Q: The target is a DUF2795 domain-containing protein from an Armatimonadota bacterium, possibly just one domain of it: MGGGFGAFLAHSNIVNFIKDVDFPCSKQDLINHAEDHNAPQKIIEALEKLPDKEYTSIADVTENMVKSKV

The starting nanobody, numbered sequentially along its chain, is: QVQLVESGGGLVQAGGSLRLSCAASGYVLSIIRMGWFRQAPGKEREGVAAMDLLIDEPLYADSVKGRFTISRDKGKNTVYLQMDSLKPEDTATYYCAARTVPSGGNKFTHWGQGTQVTVSS

Co-folded model of the target and the binder:
């Protein structure tokens, strides 16, 4: 991998901390999973802002995160 | 389907400043990260700066830290790259890129056409 390009792509993000969670799940399930995987506090805080609903996929989670910032 | 349009490139003297803009359109809810890459002739494309759009967290290449600032307009799905204290080695084509879900994995899956930045000595 190109050094700067590859390292830049490998930077951790919220998806990396919830990718193996069992769907469907709750907001608290997402938070617990991320905490178990040592997610930075900024990631946990972002998950805490999600609506209380049942989540069905990674895309469902991230789209709700985008909507809540609008 | 996501489209990215860059603007703001140009010719500037060393020590000067430029501000690049990248506007996203289409299915913008799918975008979780936007960033800037650059490529000079004969060199590999390299990451410059990126913004995690879910947590508003920036990332910078060491070569531009303290000189470049990435920011976003939260209402318009637009990211900016403020480039200060420009050097001739910053000369490159600058590309906006976006990472989307569910596709793309850890890759930037959408790219703009690029905008030229030329820094003269």
């Amino acid at each position: 991998m190109g050094g700067g390009f590859g390292a830049f792509l490998a930077h951790s993000n919220i998806v990396n901390f919830i990718k193996d969670v069992d769907f469907p799940c709750s907001k608290q399930d997402l938070i617990n999973h991320a905490e178990d995987h040592n997610a930075p506090q900024k990631i946990i805080e972002a998950l805490e802002k999600l609506p209380d609903k049942e989540y069905t996929s990674i895309a469902d989670v991230t789209e709700n995160m985008v909507k809540s910032k609008v | 389907q996501v489209q990215l349009v860059e603007s703001g490139g140009g010719l500037v003297q060393a020590g000067g400043s430029l501000r690049l803009s990248c506007a996203a359109s289409g299915y913008v809810l799918s975008i979780i990260r936007m960033g800037w890459f650059r490529q000079a002739p004969g060199k590999e494309r390299e990451g410059v700066a990126a913004m995690d759009l879910l947590i508003d967290e920036p990332l910078y290449a060491d070569s531009v830290k303290g000189r470049f600032t990435i920011s976003r307009d939260k209402g318009k799905n637009t990211v900016y790259l403020q480039m200060d204290s420009l050097k001739p080695e910053d000369t490159a084509t600058y590309y906006c890129a976006a990472r989307t879900v569910p596709s793309g994995g850890n890759k930037f899956t959408h790219w703009g056409q690029g905008t030229q930045v030329t820094v003269s000595s």

A: Every structure and effect on binding here is a model's prediction, with nothing measured.

Q: What verdict would you give the first round's substitution, E57M, in the binder's CDR2?

A: Unfavourable; predicted binding goes down. E57 only grazes the target's H11 and K42, yet with methionine no reliable complex emerges. Its negative charge may suit the nearby lysine. The template, meaning the best design so far, remains the starting sequence.

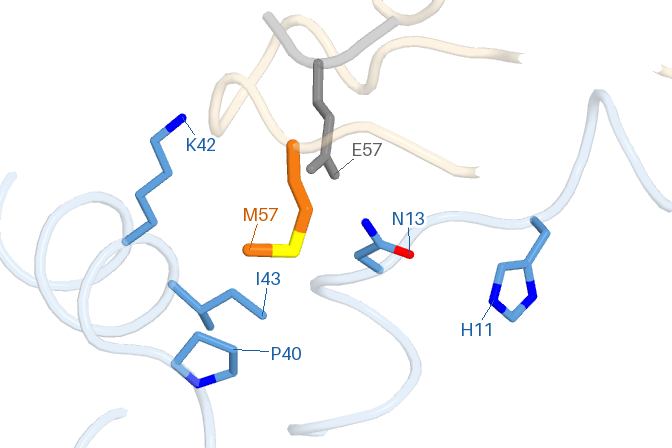
E57M near the target's H11, K42 and I43, with the old side chain gray, the new one orange and target residues blue. The close-ups each come from a single predicted structure, whose polar contacts are dashed; the text counts only contacts that most of the models share.

Q: True or false: R33L+M34A in CDR1, together with V101L in CDR3, would boost affinity.

A: False; predicted affinity falls. In the template, R33 hydrogen-bonds to the backbone of the target's H11 and S12, V101 rests against its A59 and T62, and M34 has no lasting contact. The variant cannot be placed with confidence, and no single substitution can be blamed.

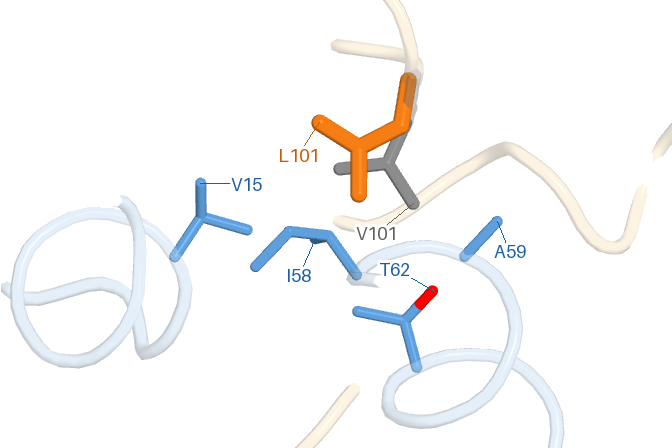
V101L beside the target's V15, I58, A59 and T62.

Q: Is it correct that L53D, in CDR2, outperforms the template?

A: Incorrect; it is predicted to underperform, with no dependable binding arrangement. L53 merely brushes the target's K69, so the contacts don't explain the loss.

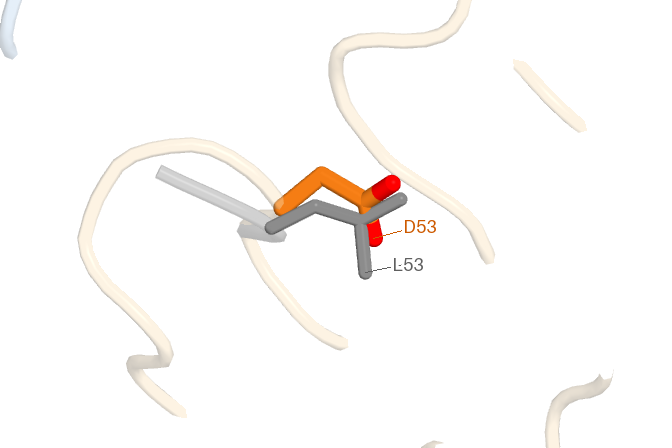
L53D, with no target residue near enough to draw.

Q: Good or bad for binding: L54D, next door?

A: Very bad, by prediction. L54 lies against the target's I14, T62 and M65, and its backbone hydrogen-bonds to K69. Aspartate leaves no convincing complex, probably because a short, charged side chain sheds water at a cost and cannot fill this largely hydrophobic patch.

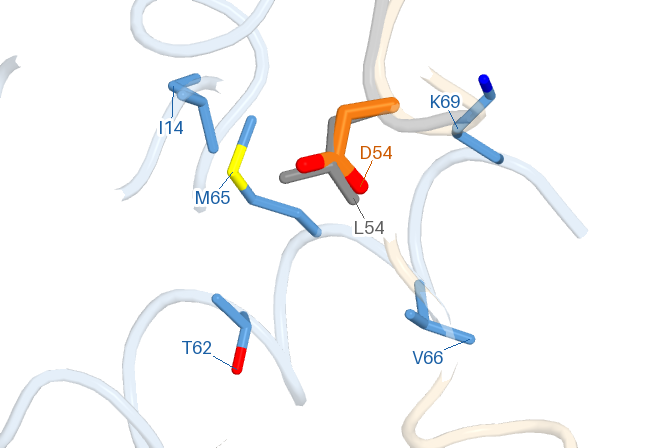
L54D among the target's I14, T62, M65, V66 and K69.

Q: Is F108L, in CDR3, predicted to bind more strongly?

A: No, it appears comparable. F108 skims the target's L9, and leucine makes no lasting contact. The binder's R33 loses its backbone hydrogen bonds, while R33 and F37 gain packing against L9, perhaps an even trade.

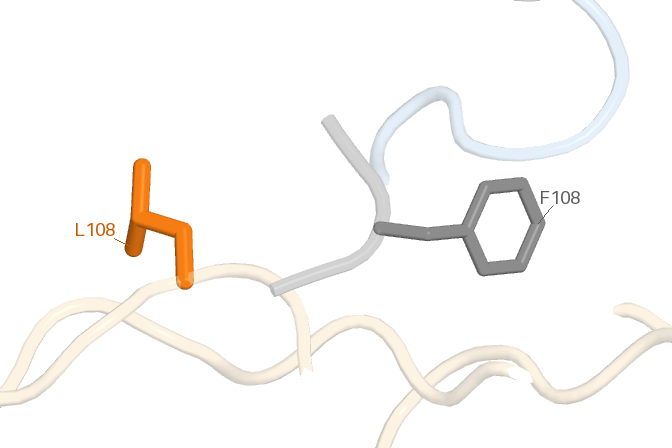
F108L, with the old binder laid onto the new pose and no target residue within drawing range.

Q: Tell me plainly whether A50V, in CDR2, helps or harms.

A: Neither, in the prediction. Both side chains touch the target's F8, so there seems to be room for valine. The binder's A61 also reaches F8, while its R33 loses a hydrogen bond to S12. The template is still the starting design.

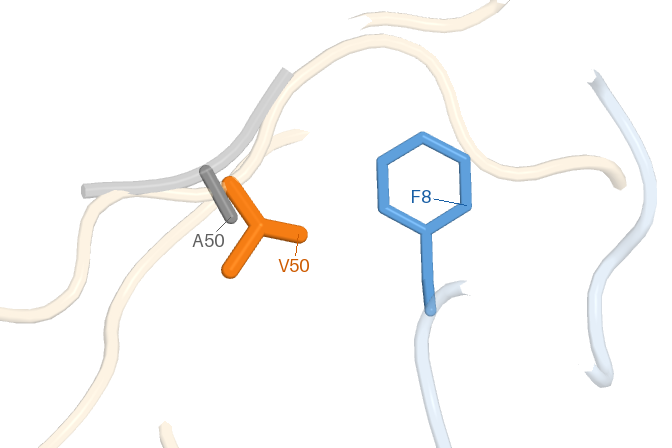
A50V next to the target's F8.

Q: What is your verdict on R99Q, in CDR3?

A: Favourable; predicted binding goes up, making this the new template. R99 hydrogen-bonds to the target's N13, which glutamine hardly reaches. Meanwhile the binder's R33 moves from the target's H11 to L9, packing there and hydrogen-bonding to its backbone and to S12. Removing a long, charged side chain may let the neighbours settle better.

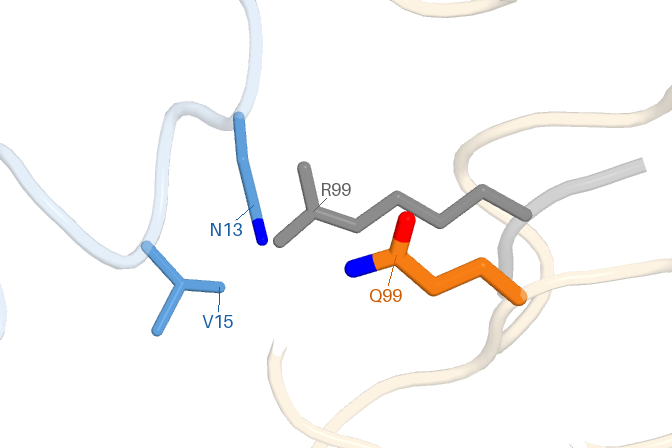
R99Q near the target's N13 and V15.

Q: True or false: Y27H+L59N, in CDR1 and CDR2, would raise affinity.

A: False; computed affinity stays level, so neither is kept. Y27 packs and hydrogen-bonds with the target's E63, which histidine lets go. L59 covers the target's F5 and F8, whereas asparagine meets F8 and H11. The lost contacts seem dispensable or offset.

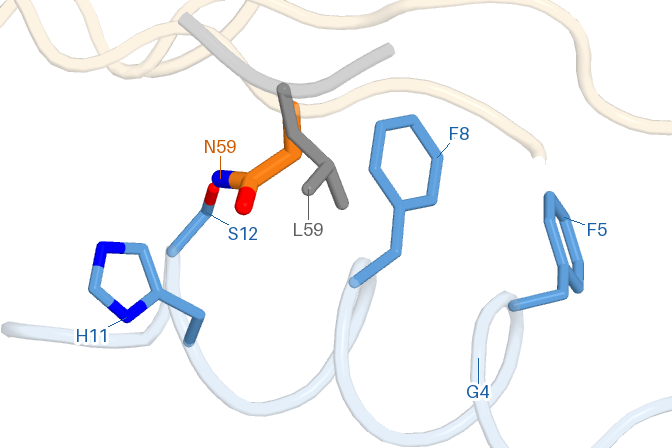
L59N beside the target's F5, F8, H11 and S12.

Q: Would it be correct to say F108V outperforms the template?

A: Incorrect; predicted performance is on par. In this template F108 leans on the target's L9, and valine touches F8 instead, exchanging one hydrophobic contact for another.

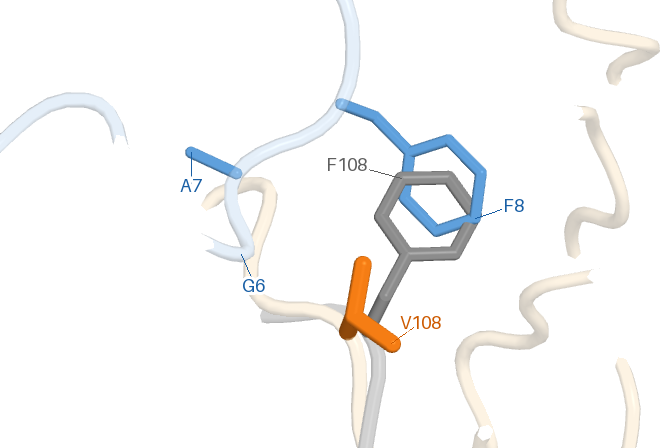
F108V near the target's G6, A7 and F8, with the old binder laid onto the new pose.

Q: Good or bad: I31V in CDR1 with V101Q+F108L in CDR3?

A: Very bad in the model, which finds no trustworthy complex. In the template, I31 grazes the target's V66, V101 sits against I58 and A59, and F108 against L9. Since F108L alone was tolerated earlier, a longer, polar glutamine on valine's hydrophobic spot is a plausible cause, though it isn't isolated.

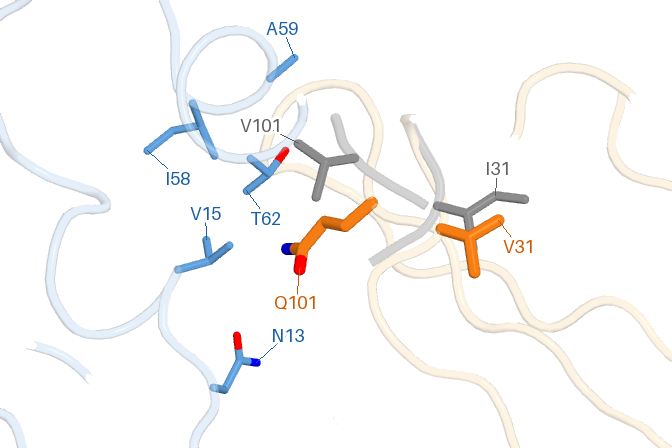
V101Q and I31V, with the target's N13, V15, I58, A59 and T62.

Q: Is D52N+E57N+G105K, spanning CDR2 and CDR3, predicted to bind more strongly?

A: No, it appears to bind far more weakly, with no reliable placement. In the template, D52 brushes the target's S12, E57 lies against F8, and G105's backbone hydrogen-bonds to N13. Removing acidic groups and adding lysine makes the binder more positive, and losing glycine may strain CDR3, but these effects can't be separated.

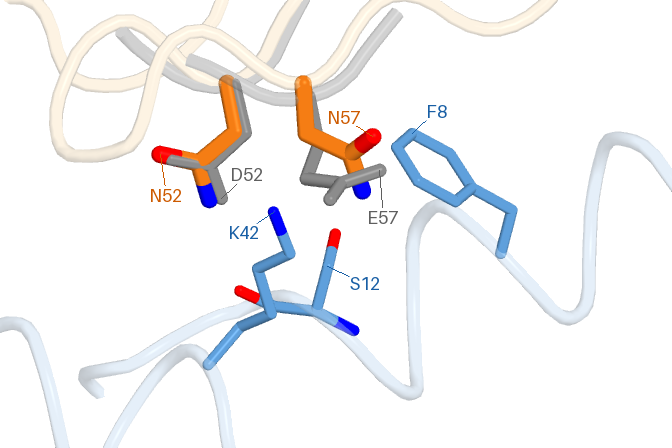
D52N and E57N laid onto the earlier design's pose, near the target's F8, S12 and K42.

Q: Plainly, does L54N+I55V+D56L, in CDR2, help or harm?

A: It harms predicted binding severely, and no credible complex remains. The template's L54 nestles among the target's I14, T62, M65 and V66, I55 meets K42 and I43, and D56 is just within reach of K69. Making position 54 polar echoes L54D, although shortening I55 or removing the acid may contribute.

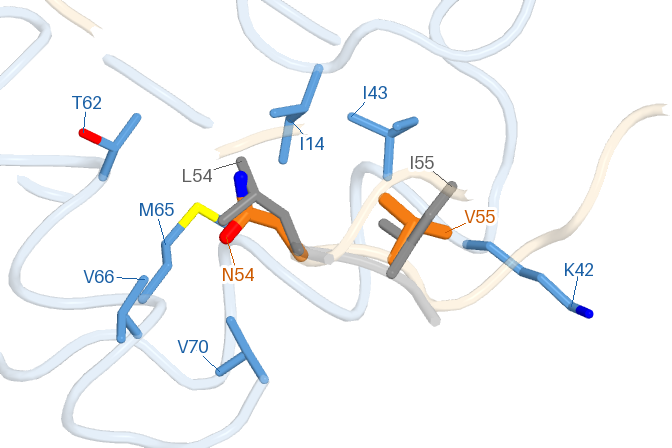
L54N and I55V, with the target's I14, K42, I43, T62, M65 and V66.

Q: Your verdict on F108N?

A: Neutral; predicted binding is flat. Asparagine gives up the contact with the target's L9, and the binder shifts, bringing its T109 against the target's F5. Position 108 seems permissive. The template still carries only R99Q.

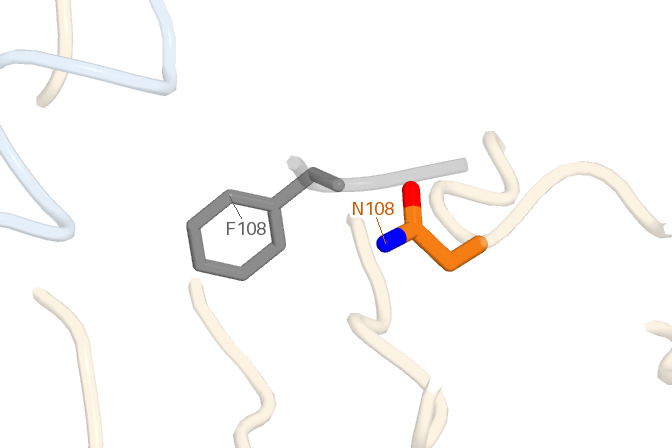
F108N, with the old binder laid onto the new pose and no target residue close enough to show.

Q: True or false: I31V+R33M+K107Y, across CDR1 and CDR3, would boost affinity.

A: True, predicted affinity rises, and all three enter the template. Position 31 still grazes the target's V66, and 107 stays out of steady contact. Methionine drops R33's packing and hydrogen bonds around the target's L9, S12 and N13, while the binder's Q99 replaces G105 in bonding to N13. Shedding positive charge may help, but the contacts don't explain the gain.

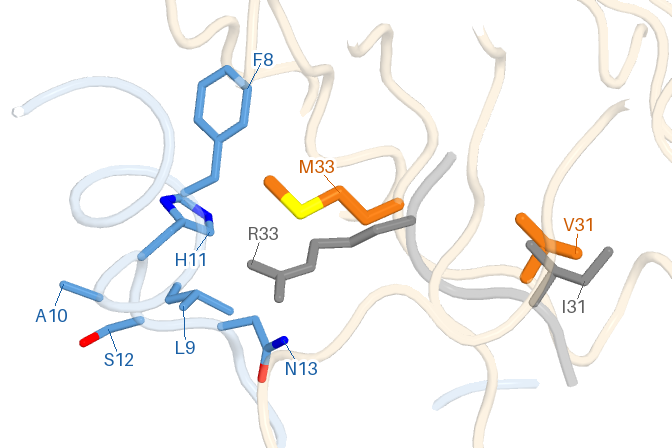
R33M and I31V, with the target's stretch from F8 to N13.

Q: Is it correct that V101L alone outperforms this template?

A: Incorrect; it is predicted to underperform badly. Valine fits against the target's I58, A59 and T62, while leucine keeps only T62. The binder also loses Y27's packing with E63, I32's with T62 and Q99's hydrogen bond to N13. The longer side chain probably props the surfaces apart.

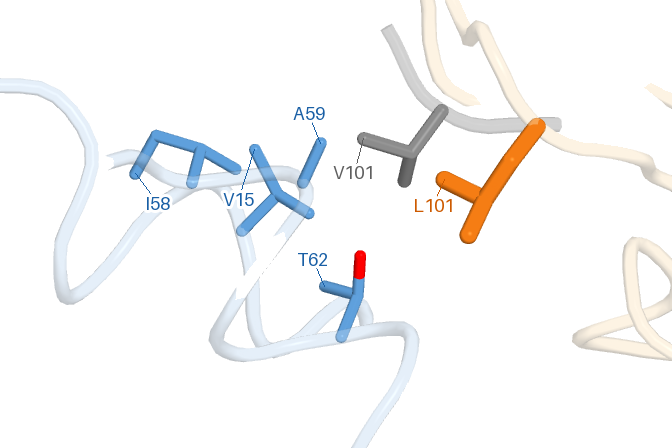
V101L with the target's V15, I58, A59 and T62.

Q: Good or bad: V28T+L29G in CDR1 with N106R in CDR3?

A: Bad for predicted binding. In the template, V28 skims the target's V66, L29 lies across E63, V66 and K67, and N106 hydrogen-bonds to N13. None of the replacements holds a contact. The binder shifts, its S30 reaching the target's T62 and E63 as Y27 lets go. Losing leucine's packing is a likely contributor, though not tested alone.

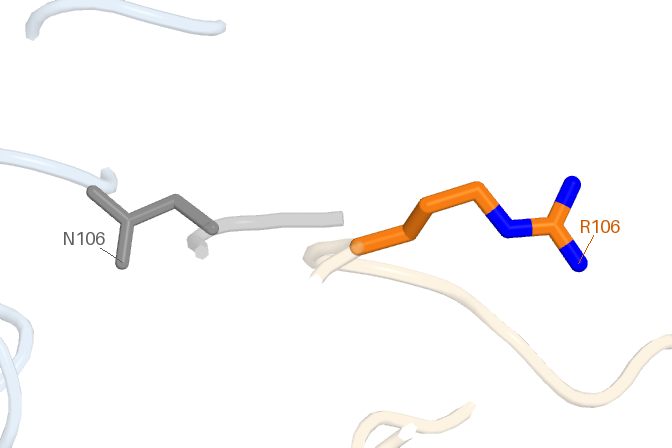
N106R, with the old binder laid onto the new pose and no target residue near enough to appear.

Q: Is D52N+Q99L, in CDR2 and CDR3, predicted to bind more strongly?

A: Yes, it appears to, and both are kept. D52 only brushes the target's S12 and N13, whereas asparagine, which can donate hydrogen bonds, bonds to S12, including its backbone. L99 gives up glutamine's bond to N13, while the binder's M33 gains packing with S12 and N106 with L9. The new bonds may explain the gain, but neither substitution is isolated.

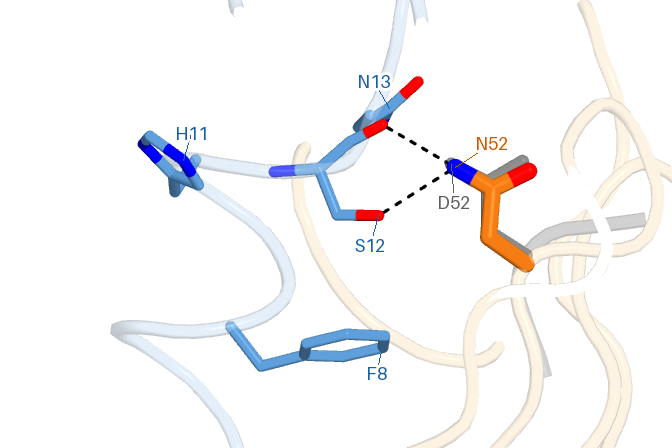
D52N beside the target's F8, H11, S12 and N13.

Q: Which design is best overall?

A: That one, carrying I31V+R33M+D52N+R99L+K107Y relative to the start. Its predicted binding is far better, with a moderately confident interface: QVQLVESGGGLVQAGGSLRLSCAASGYVLSVIMMGWFRQAPGKEREGVAAMNLLIDEPLYADSVKGRFTISRDKGKNTVYLQMDSLKPEDTATYYCAALTVPSGGNYFTHWGQGTQVTVSS

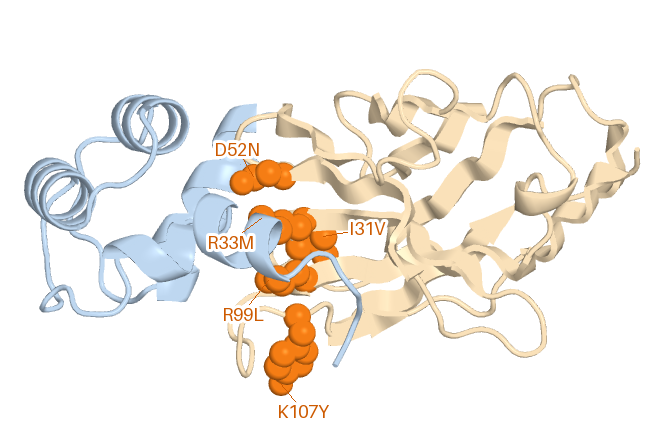
The final complex, with the target pale blue, the binder pale orange and side chains that differ from the start as orange spheres.

Q: What does this target want from a binder?

A: The predictions favour hydrophobic side chains that fit closely. The clearest cases are leucine at binder position 54, against the target's M65 and V66, and compact valine at 101, against A59 and T62. Binder L29 and I55 extend the packing, while M33, F37, A50 and L59 cover the target's F5, F8 and L9 patch.

Around the target's S12 and N13, they favour neutral polar partners, with the binder's N52 bonding to S12 and N106 to N13 and N16. Uncharged residues fare well at 33 and 99, though only R99Q shows this alone. Binder D56 forms a salt bridge with the target's K69, and E57 is worth keeping.

They argue against aspartate at 53, charged or polar residues at 54, and longer side chains at 101. Positions 50 and 108 tolerate the replacements tried, without predicted gain.